# Reshaping an antibody interface on a Vibrio STAS domain protein

The target is a STAS domain-containing protein from Vibrio: MTIHFILKVWISMLILNEVLDIAHVQECKQQLLPWMSQEAPIVIDGSAVARVDAAGVQLLASLFITAQHNGQQIHFEQLSDVLAEGLALLGMADLMQLKSE

The starting binder is an antibody Fv: VH: QVQLVQSGAEVKKPGASVKVSCKASGYTFTDRFMHWVRQAPGQGLEWMGRIDPEDGETKYAPRLQDRVTMTRDTSTSTVYMELSSLRSEDTAVYYCASFSDPLSYWGQGTTVTVSS VL: DVVMTQSPLSLPVTLGQPASISCKSSQSVPQYNGGYFLNWFQQRPGQSPRRLIYQASRRSPGVPDRFSGSGSGTDFTLKISRVEAEDVGVYYCLQLRETQSLFGQGTRLEIK

Predicted structure:
Amino acid sequence: MTIHFILKVWISMLILNEVLDIAHVQECKQQLLPWMSQEAPIVIDGSAVARVDAAGVQLLASLFITAQHNGQQIHFEQLSDVLAEGLALLGMADLMQLKSE
Amino acid sequence: QVQLVQSGAEVKKPGASVKVSCKASGYTFTDRFMHWVRQAPGQGLEWMGRIDPEDGETKYAPRLQDRVTMTRDTSTSTVYMELSSLRSEDTAVYYCASFSDPLSYWGQGTTVTVSS
Amino acid sequence: DVVMTQSPLSLPVTLGQPASISCKSSQSVPQYNGGYFLNWFQQRPGQSPRRLIYQASRRSPGVPDRFSGSGSGTDFTLKISRVEAEDVGVYYCLQLRETQSLFGQGTRLEIK
Repeated sequence: MTIHFILKVWISMLILNEVLDIAHVQECKQQLLPWMSQEAPIVIDGSAVARVDAAGVQLLASLFITAQHNGQQIHFEQLSDVLAEGLALLGMADLMQLKSE
Repeated sequence: QVQLVQSGAEVKKPGASVKVSCKASGYTFTDRFMHWVRQAPGQGLEWMGRIDPEDGETKYAPRLQDRVTMTRDTSTSTVYMELSSLRSEDTAVYYCASFSDPLSYWGQGTTVTVSS
Repeated sequence: DVVMTQSPLSLPVTLGQPASISCKSSQSVPQYNGGYFLNWFQQRPGQSPRRLIYQASRRSPGVPDRFSGSGSGTDFTLKISRVEAEDVGVYYCLQLRETQSLFGQGTRLEIK
């Protein structure tokens, strides 16, 4: 079984927590740091996010900027309606390569 | 939000061909295989084949490999499944699907009816 | 040729009771780093299938914890600890192989 086949089946994915706000942002940052040390693409599942504030959005923006600076591919595969709306309202759609409506 | 959106229902005569499309959105199209699965009325799921959208490589179920062709268009993020020499037993709902871990996705299904 | 066999094909269950579905492969299911490429799907009447379990034992997001998968090698099991009315449908195992992939025949779960 080739590594090519394995990598098409087993997608390494960063799963965001339900709450991405000022009270939780430091814990989320600690969970994200190991992903910044890898050369593999960062694929993010944001579908569980039920609450986000400006601090949460800023954490994600920092992650995207750092990954792009390092030449590391990064994108969302899924977004909750709450997260998508929060990212769009704070002007992050272009940075995070989100499809507009 | 990931979507797999398939083309509409088809009615065909025996001996014809059918081509079903599946447009992917919400993820990087070339990261994952796209599978095709069919289900005849009242029957189970049958795996038909898969395509790697990155290079176009295909694998087909042995029962169907003489009649099935899968292709993709990376510019539109669309895969196609073509089944030729149709028979009445090819009447089924045809699905495109991704079976990657940890998230999988299914299209809405395309009904293909083969009748004389 | 690899063959995937499900049992039972029909499974009537009393509400609130456990259910167990077996899937057996004629050859060892592919694995990487301890994860078997074996999936379980549920198809409710009139709907597209949805995945319940991947890598033999991991629940997909949003799947209730009353569903569990286990097994290794050629023998795999899906268990429902307490069957609920919404669990009615047909259940399929799927193995992913480099040259082809295979569904089991399906198990129809019904409430007695």

The site centers on the target's N-terminal helix, Ile3 to Val9, and runs through Trp10, Ile11 and Met13 to a polar patch around Glu77 and Gln78. Binder residues are labeled heavy or light, and numbering is sequential along each chain, with no antibody scheme applied. Every structure and outcome here is a computed view of the interface, not a laboratory measurement. Each trial edits the incumbent, the best design so far, and is compared with it.

## Heavy CDR1 and the start of the target helix

Trial 1 changes heavy arginine 32 to aspartate, light glutamate 98 to proline and light serine 101 to threonine. Predicted binding is weaker. In the incumbent, heavy Arg32 forms a salt bridge with target Glu77, light Glu98 hydrogen bonds to target Thr2, and light Ser101 has no lasting contact. The variant cannot be placed reliably. Charge reversal and the loss of a polar side chain are both plausible causes.

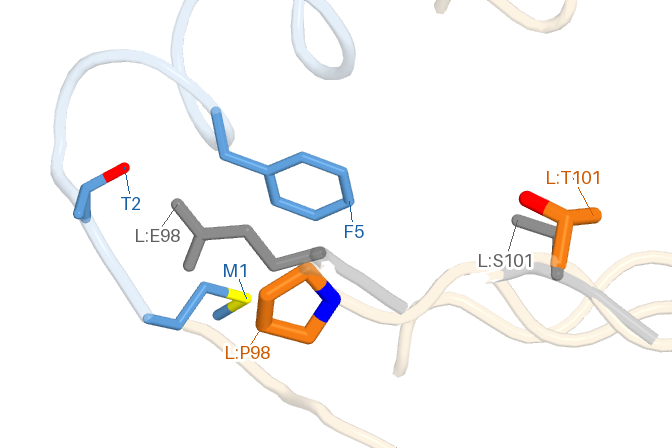
Light glutamate 98 to proline and serine 101 to threonine are overlaid on the earlier pose near target Met1, Thr2 and Phe5, with old side chains gray, new ones orange and target residues blue. Dashes in these pictures mark polar contacts in a single prediction; the text follows the consensus of the predictions, so the two can differ.

Trial 2, heavy glycine 26 to aspartate, leaves predicted binding about the same. The glycine only grazes target Phe76 and Glu77, while the aspartate rests against target Lys99. Opposite charges meet without a clear benefit, and the edit is not kept.

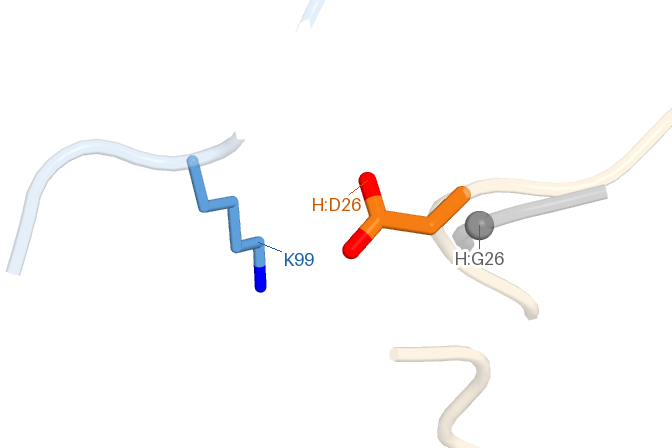
Heavy glycine 26 to aspartate appears beside target Lys99, with the old binder overlaid on the new pose.

Trial 3 combines heavy threonine 28 to serine with light leucine 96 to phenylalanine, for a predicted loss. Heavy Thr28 only skims target His75, whereas light Leu96, in CDR3, sits against target Val9. An aromatic ring may fit poorly beside the helix, but the variant's placement is uncertain and neither edit is tested alone.

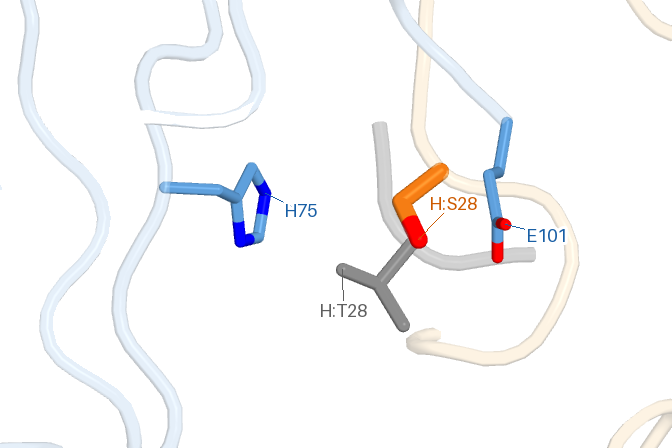
Heavy threonine 28 to serine is shown with target His75 and Glu101.

## The nonpolar surface from target Met1 to Met13

In trial 4, heavy proline 102 to valine and light glutamine 31 to tryptophan weaken predicted binding. Heavy Pro102, in CDR3, lies against target Met13, while light Gln31 hardly reaches target Met1. No dependable arrangement emerges for the variant. Valine preserves nonpolar character but gives up the ring that restricts the backbone, which may unsettle the loop.

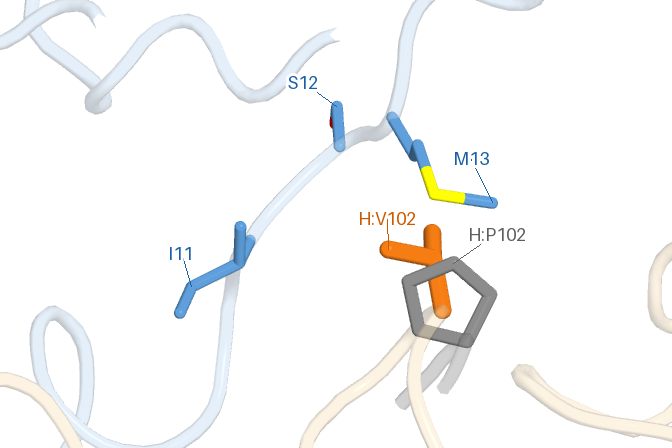
Heavy proline 102 to valine is shown with target Ile11, Ser12 and Met13.

Trial 5 changes light proline 30 to phenylalanine and light leucine 96 to methionine. The result is a predicted loss. The original residues cover target Met1 and Val9, respectively, and the new contacts cannot be assigned. Both replacements are hydrophobic, which suggests that shape or rigidity also matters at one or both positions.

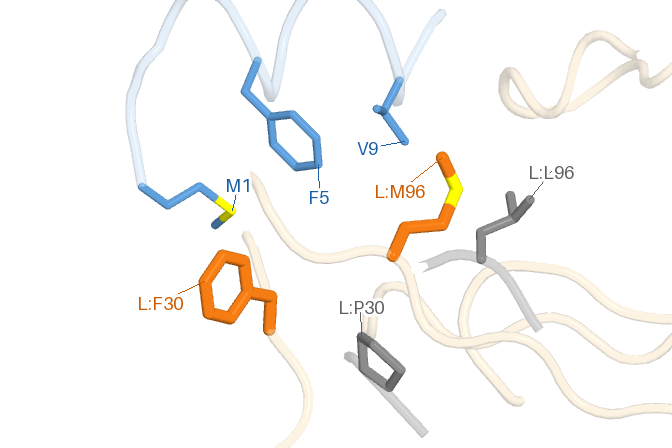
Light leucine 96 to methionine and proline 30 to phenylalanine appear with target Met1, Phe5 and Val9.

Trial 6 makes a single edit, heavy proline 102 to isoleucine, and predicted binding is weaker. Isoleucine could in principle cover target Met13 as proline does, yet the complex becomes poorly defined. As with valine, a reasonable inference is that the loop needs proline's backbone geometry.

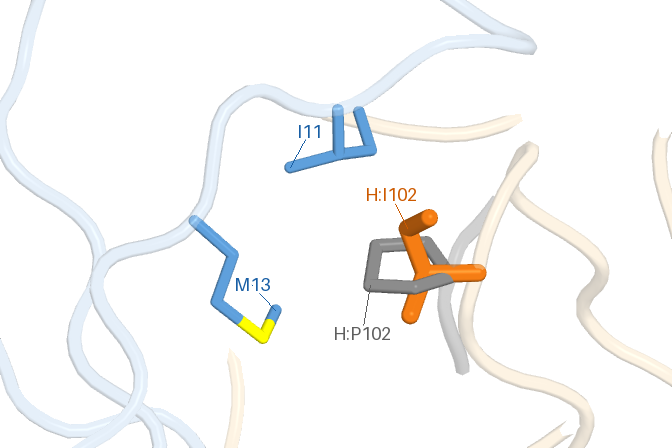
Heavy proline 102 to isoleucine is overlaid on the earlier pose near target Ile11 and Met13.

With heavy phenylalanine 33 to tyrosine, trial 7 leaves predicted binding essentially unchanged. Either ring lies against target Phe5, Lys8 and Val9 on one face of the helix. The added hydroxyl finds no hydrogen bond to the target, and the incumbent stays.

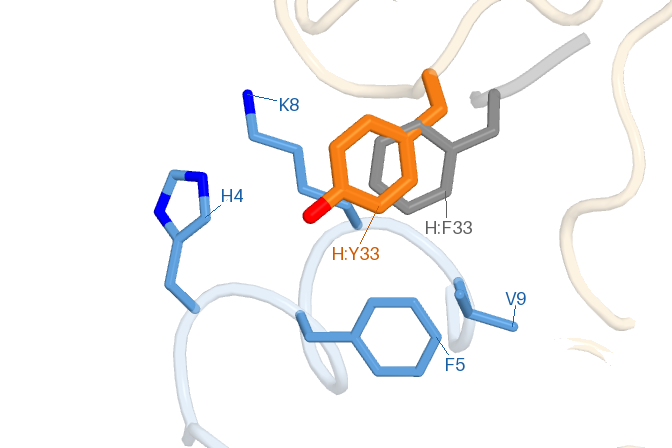
Heavy phenylalanine 33 to tyrosine is shown with target His4, Phe5, Lys8 and Val9.

Trial 8 pairs heavy proline 102 to leucine with light glutamate 98 to arginine and gives a predicted loss. The proline beside target Met13 goes again, along with the glutamate that bonds to target Thr2 and leans on Phe5. Arginine's side chain cannot accept hydrogen bonds as a carboxylate does. Either edit could explain why the variant has no convincing placement.

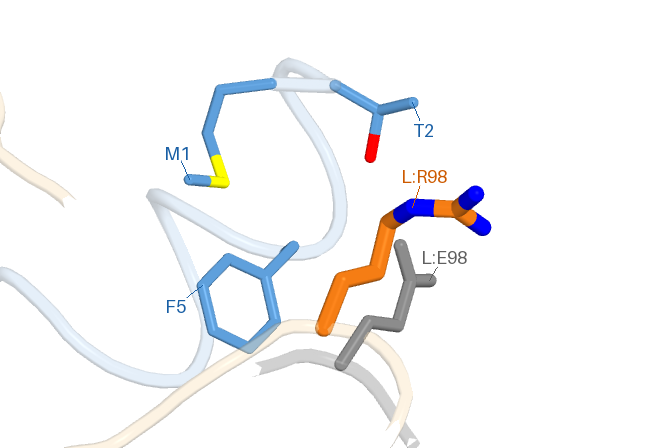
Light glutamate 98 to arginine appears with target Met1, Thr2 and Phe5.

## The heavy loops beyond the helix

Trial 9 changes heavy threonine 28, heavy aspartate 31 and heavy aspartate 101 each to glutamate. Predicted binding is stronger, and this becomes the incumbent. Heavy Glu28 now reaches target Pro41 and Gln73, while heavy Glu31 brushes a wider area than the aspartate did. Heavy Glu101 keeps the backbone hydrogen bonds to target Val9 and Ile11, adds packing against Val9 and Trp10, and hydrogen bonds to Trp10.

Nearby, light Tyr32 picks up target Ile3 and light Phe37 picks up target Trp10. Heavy Ser100 loses its hold on target Lys8 and Val9, and light Leu96 loosens from Val9. Glutamate's longer reach probably helps, but no single edit can take the credit.

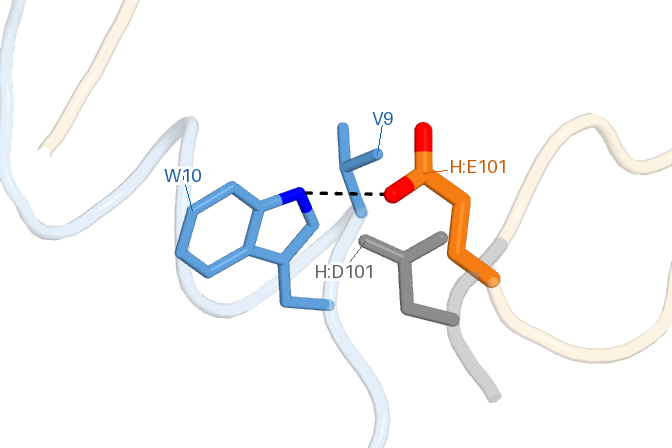
Heavy aspartate 101 to glutamate is shown with target Val9 and Trp10.

Trial 10, heavy leucine 103 to tyrosine, brings a predicted gain and is carried forward. In the incumbent, this CDR3 leucine touches target Glu77 and Gln78. Tyrosine retains those contacts, extends to target Met13 and Asp45, and hydrogen bonds to Asp45 and Ser47. Heavy Tyr105 also gains a bond to target Gln78, though light Phe37 slips off target Trp10. A broad ring with a polar tip seems well suited to this mixed surface.

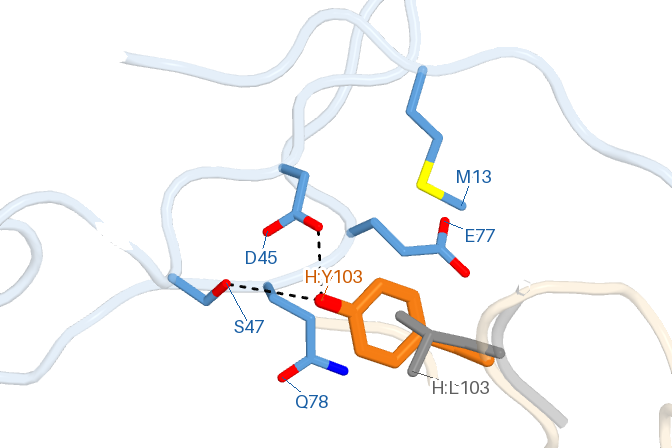
Heavy leucine 103 to tyrosine appears with target Met13, Asp45, Ser47, Glu77 and Gln78.

Trial 11 changes heavy tyrosine 103 to serine, and predicted binding is much weaker. Serine makes no stable target contact. The binder shifts, and heavy CDR1 loses contacts with target His75 and Pro41. A hydroxyl apparently does little here without the ring that carries it to the surface.

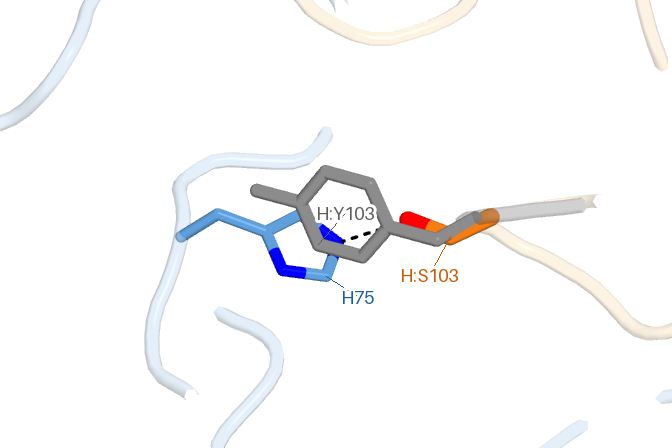
Heavy tyrosine 103 to serine is shown with target His75, the old binder overlaid on the new pose.

## The loops around target Lys8, Ile11 and Glu77

Trial 12 combines heavy glycine 26 to lysine, heavy arginine 32 to lysine and light tyrosine 32 to histidine. The predicted loss is large. Heavy position 26 gives up the backbone hydrogen bond it now makes to target His75, and light His32 keeps target Ile6 and Trp10 but misses Ile3.

Heavy Lys32 leaves target Ile11 and Glu77 for Lys8 and the backbone of Leu7. The binder moves, trading heavy Glu101's backbone pairing with target Ile11 for other contacts there. Keeping a positive charge does not preserve the salt bridge, although any of the edits may contribute.

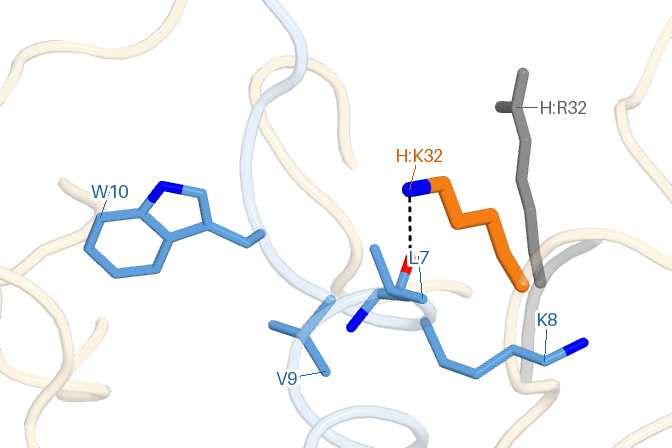
Heavy arginine 32 to lysine appears with target Leu7, Lys8, Val9 and Trp10, the old binder overlaid on the new pose.

In trial 13, heavy arginine 32 to aspartate, heavy glutamate 101 to aspartate and heavy tyrosine 103 to serine make predicted binding far weaker. The variant has no trustworthy placement. The serine is already costly alone, and replacing target Glu77's partner with an acid probably adds to the damage.

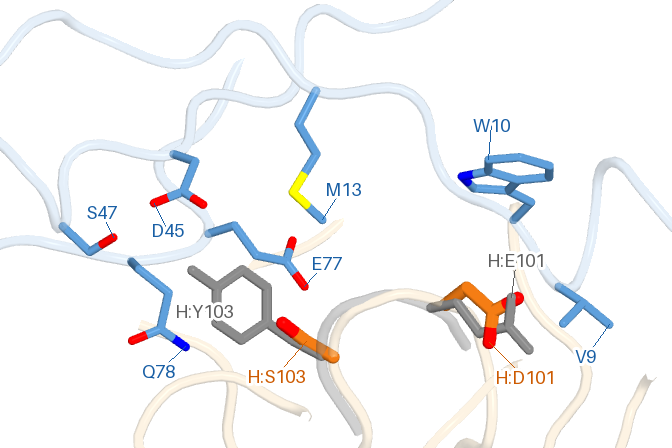
Heavy tyrosine 103 to serine and glutamate 101 to aspartate are overlaid on the earlier pose near target Val9, Trp10, Met13, Asp45 and Glu77.

Trial 14 changes heavy serine 100 to asparagine and light leucine 96 to arginine, with a large predicted loss. Heavy Ser100 now rests on target Ile11, and light Leu96 lightly touches target Phe5 and Val9. The new contacts are unresolved, but larger polar or charged groups may be hard to bury beside these hydrophobic residues.

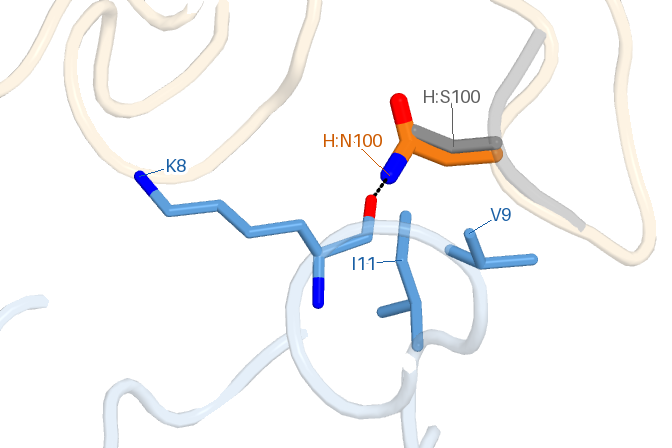
Heavy serine 100 to asparagine is shown with target Lys8, Val9 and Ile11.

Trial 15 brings together heavy aspartate 52 to serine, heavy tyrosine 103 to tryptophan and light tyrosine 32 to phenylalanine. Predicted binding falls sharply. Heavy Asp52, in CDR2, hydrogen bonds to target His4 and forms a salt bridge with Lys8. The edits remove that charge, the hydroxyl facing target Asp45 and Ser47, and the hydroxyl of the light ring beside target Trp10. The complex becomes uncertain, and these effects cannot be separated.

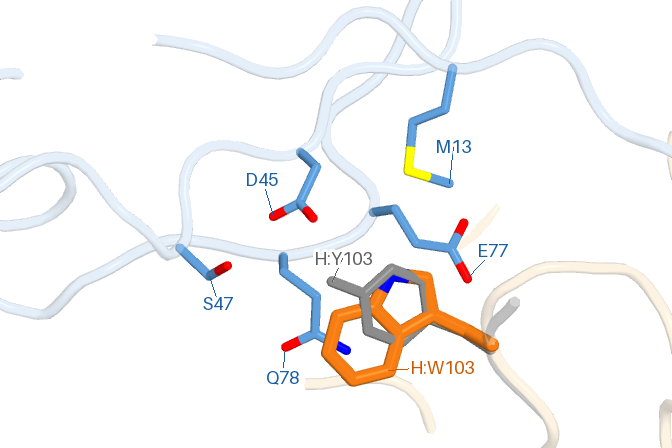
Heavy tyrosine 103 to tryptophan appears with target Met13, Asp45, Ser47, Glu77 and Gln78.

Trial 16 changes heavy arginine 32 to glycine, heavy tyrosine 103 to glycine and light leucine 96 to isoleucine. A large predicted loss follows, with no clear docking arrangement. The glycines strip away side chains that meet target Glu77 and may loosen their loops. That seems a likelier cause than the modest light edit beside the helix.

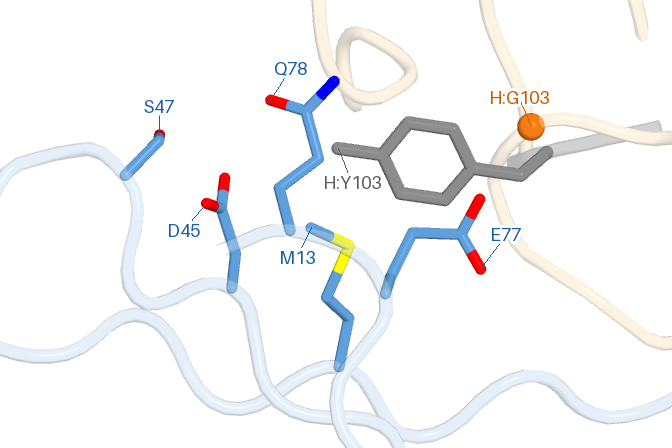
Heavy tyrosine 103 to glycine is shown with target Met13, Asp45, Ser47, Glu77 and Gln78.

## Where heavy CDR1 meets the helix

Trial 17 pairs heavy phenylalanine 33 to leucine with light arginine 97 to glycine. Predicted binding is stronger, and both edits enter the incumbent. Heavy Leu33 keeps target Phe5 and Lys8 but no longer covers Val9, while light position 97 only grazes target Phe5 before and after. Light Phe37 regains target Trp10, and heavy Arg50 leaves target Phe5. These contacts do not readily explain the gain.

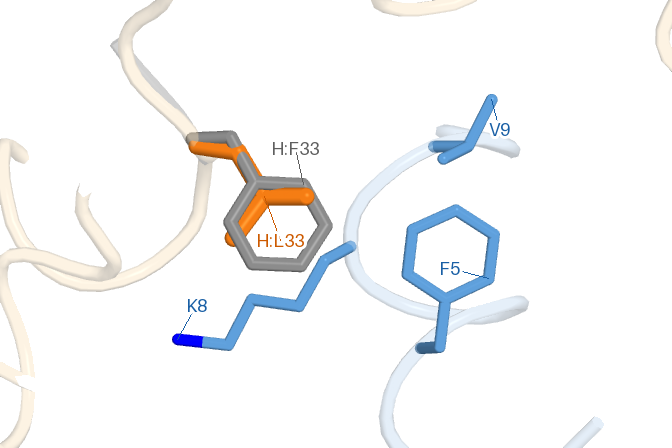
Heavy phenylalanine 33 to leucine appears with target Phe5, Lys8 and Val9.

Trial 18, heavy arginine 32 to glutamine, makes predicted binding much weaker. Arginine lies against target Ile11 while pairing with Glu77. Glutamine is shorter and neutral, and the variant finds no reliable position. This lone edit shows that the arginine matters in the model, probably through both reach and charge.

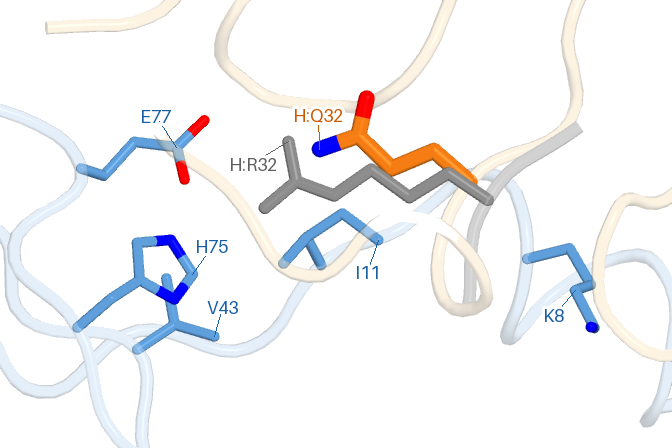
Heavy arginine 32 to glutamine is overlaid on the earlier pose near target Lys8, Ile11, Val43, His75 and Glu77.

## The whole interface

The best design comes from trial 17 and carries the edits of trials 9 and 10: VH: QVQLVQSGAEVKKPGASVKVSCKASGYEFTERLMHWVRQAPGQGLEWMGRIDPEDGETKYAPRLQDRVTMTRDTSTSTVYMELSSLRSEDTAVYYCASFSEPYSYWGQGTTVTVSS VL: DVVMTQSPLSLPVTLGQPASISCKSSQSVPQYNGGYFLNWFQQRPGQSPRRLIYQASRRSPGVPDRFSGSGSGTDFTLKISRVEAEDVGVYYCLQLGETQSLFGQGTRLEIK

It differs from the start at heavy Glu28, Glu31, Leu33, Glu101 and Tyr103, and at light Gly97. Its predicted binding is far stronger, though confidence in the modelled interface is only moderate.

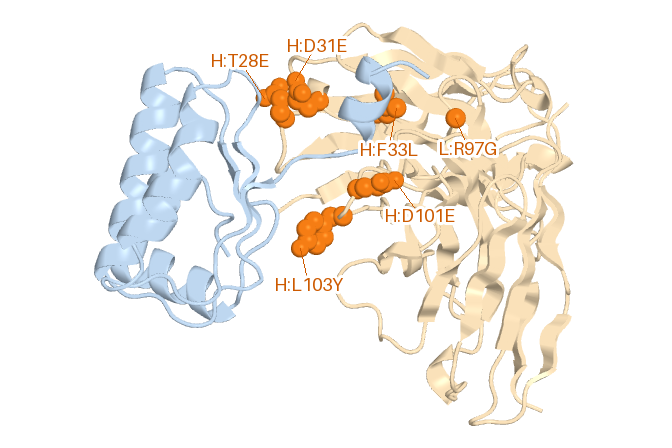
The final complex shows the target in pale blue, the binder in pale orange and the side chains that differ from the start as orange spheres.

The predictions most clearly favor three heavy residues, each supported by a single edit. Arg32 offers a long, positive side chain to target Ile11 and Glu77. Pro102 sets a rigid ring against target Met13. Tyr103 combines aromatic packing with a hydrogen bond to target Asp45. The glutamates at heavy 28, 31 and 101 are favored only as a group, as is heavy Leu33 with light Gly97.

Along the helix, the favored design pairs acidic heavy Asp52 and Glu54 with target Lys8, and bonds heavy Glu101's backbone to target Val9 and Ile11. Aromatic light Tyr32 and Phe37 cover the nonpolar surface through target Trp10, while light Glu98 bonds to target Thr2.

The predictions argue against neutralizing heavy Arg32, shrinking heavy Tyr103 or exchanging heavy Pro102 for a branched hydrophobic residue. Replacing light Leu96 or Glu98 also calls for caution, although those predicted losses always come with other edits.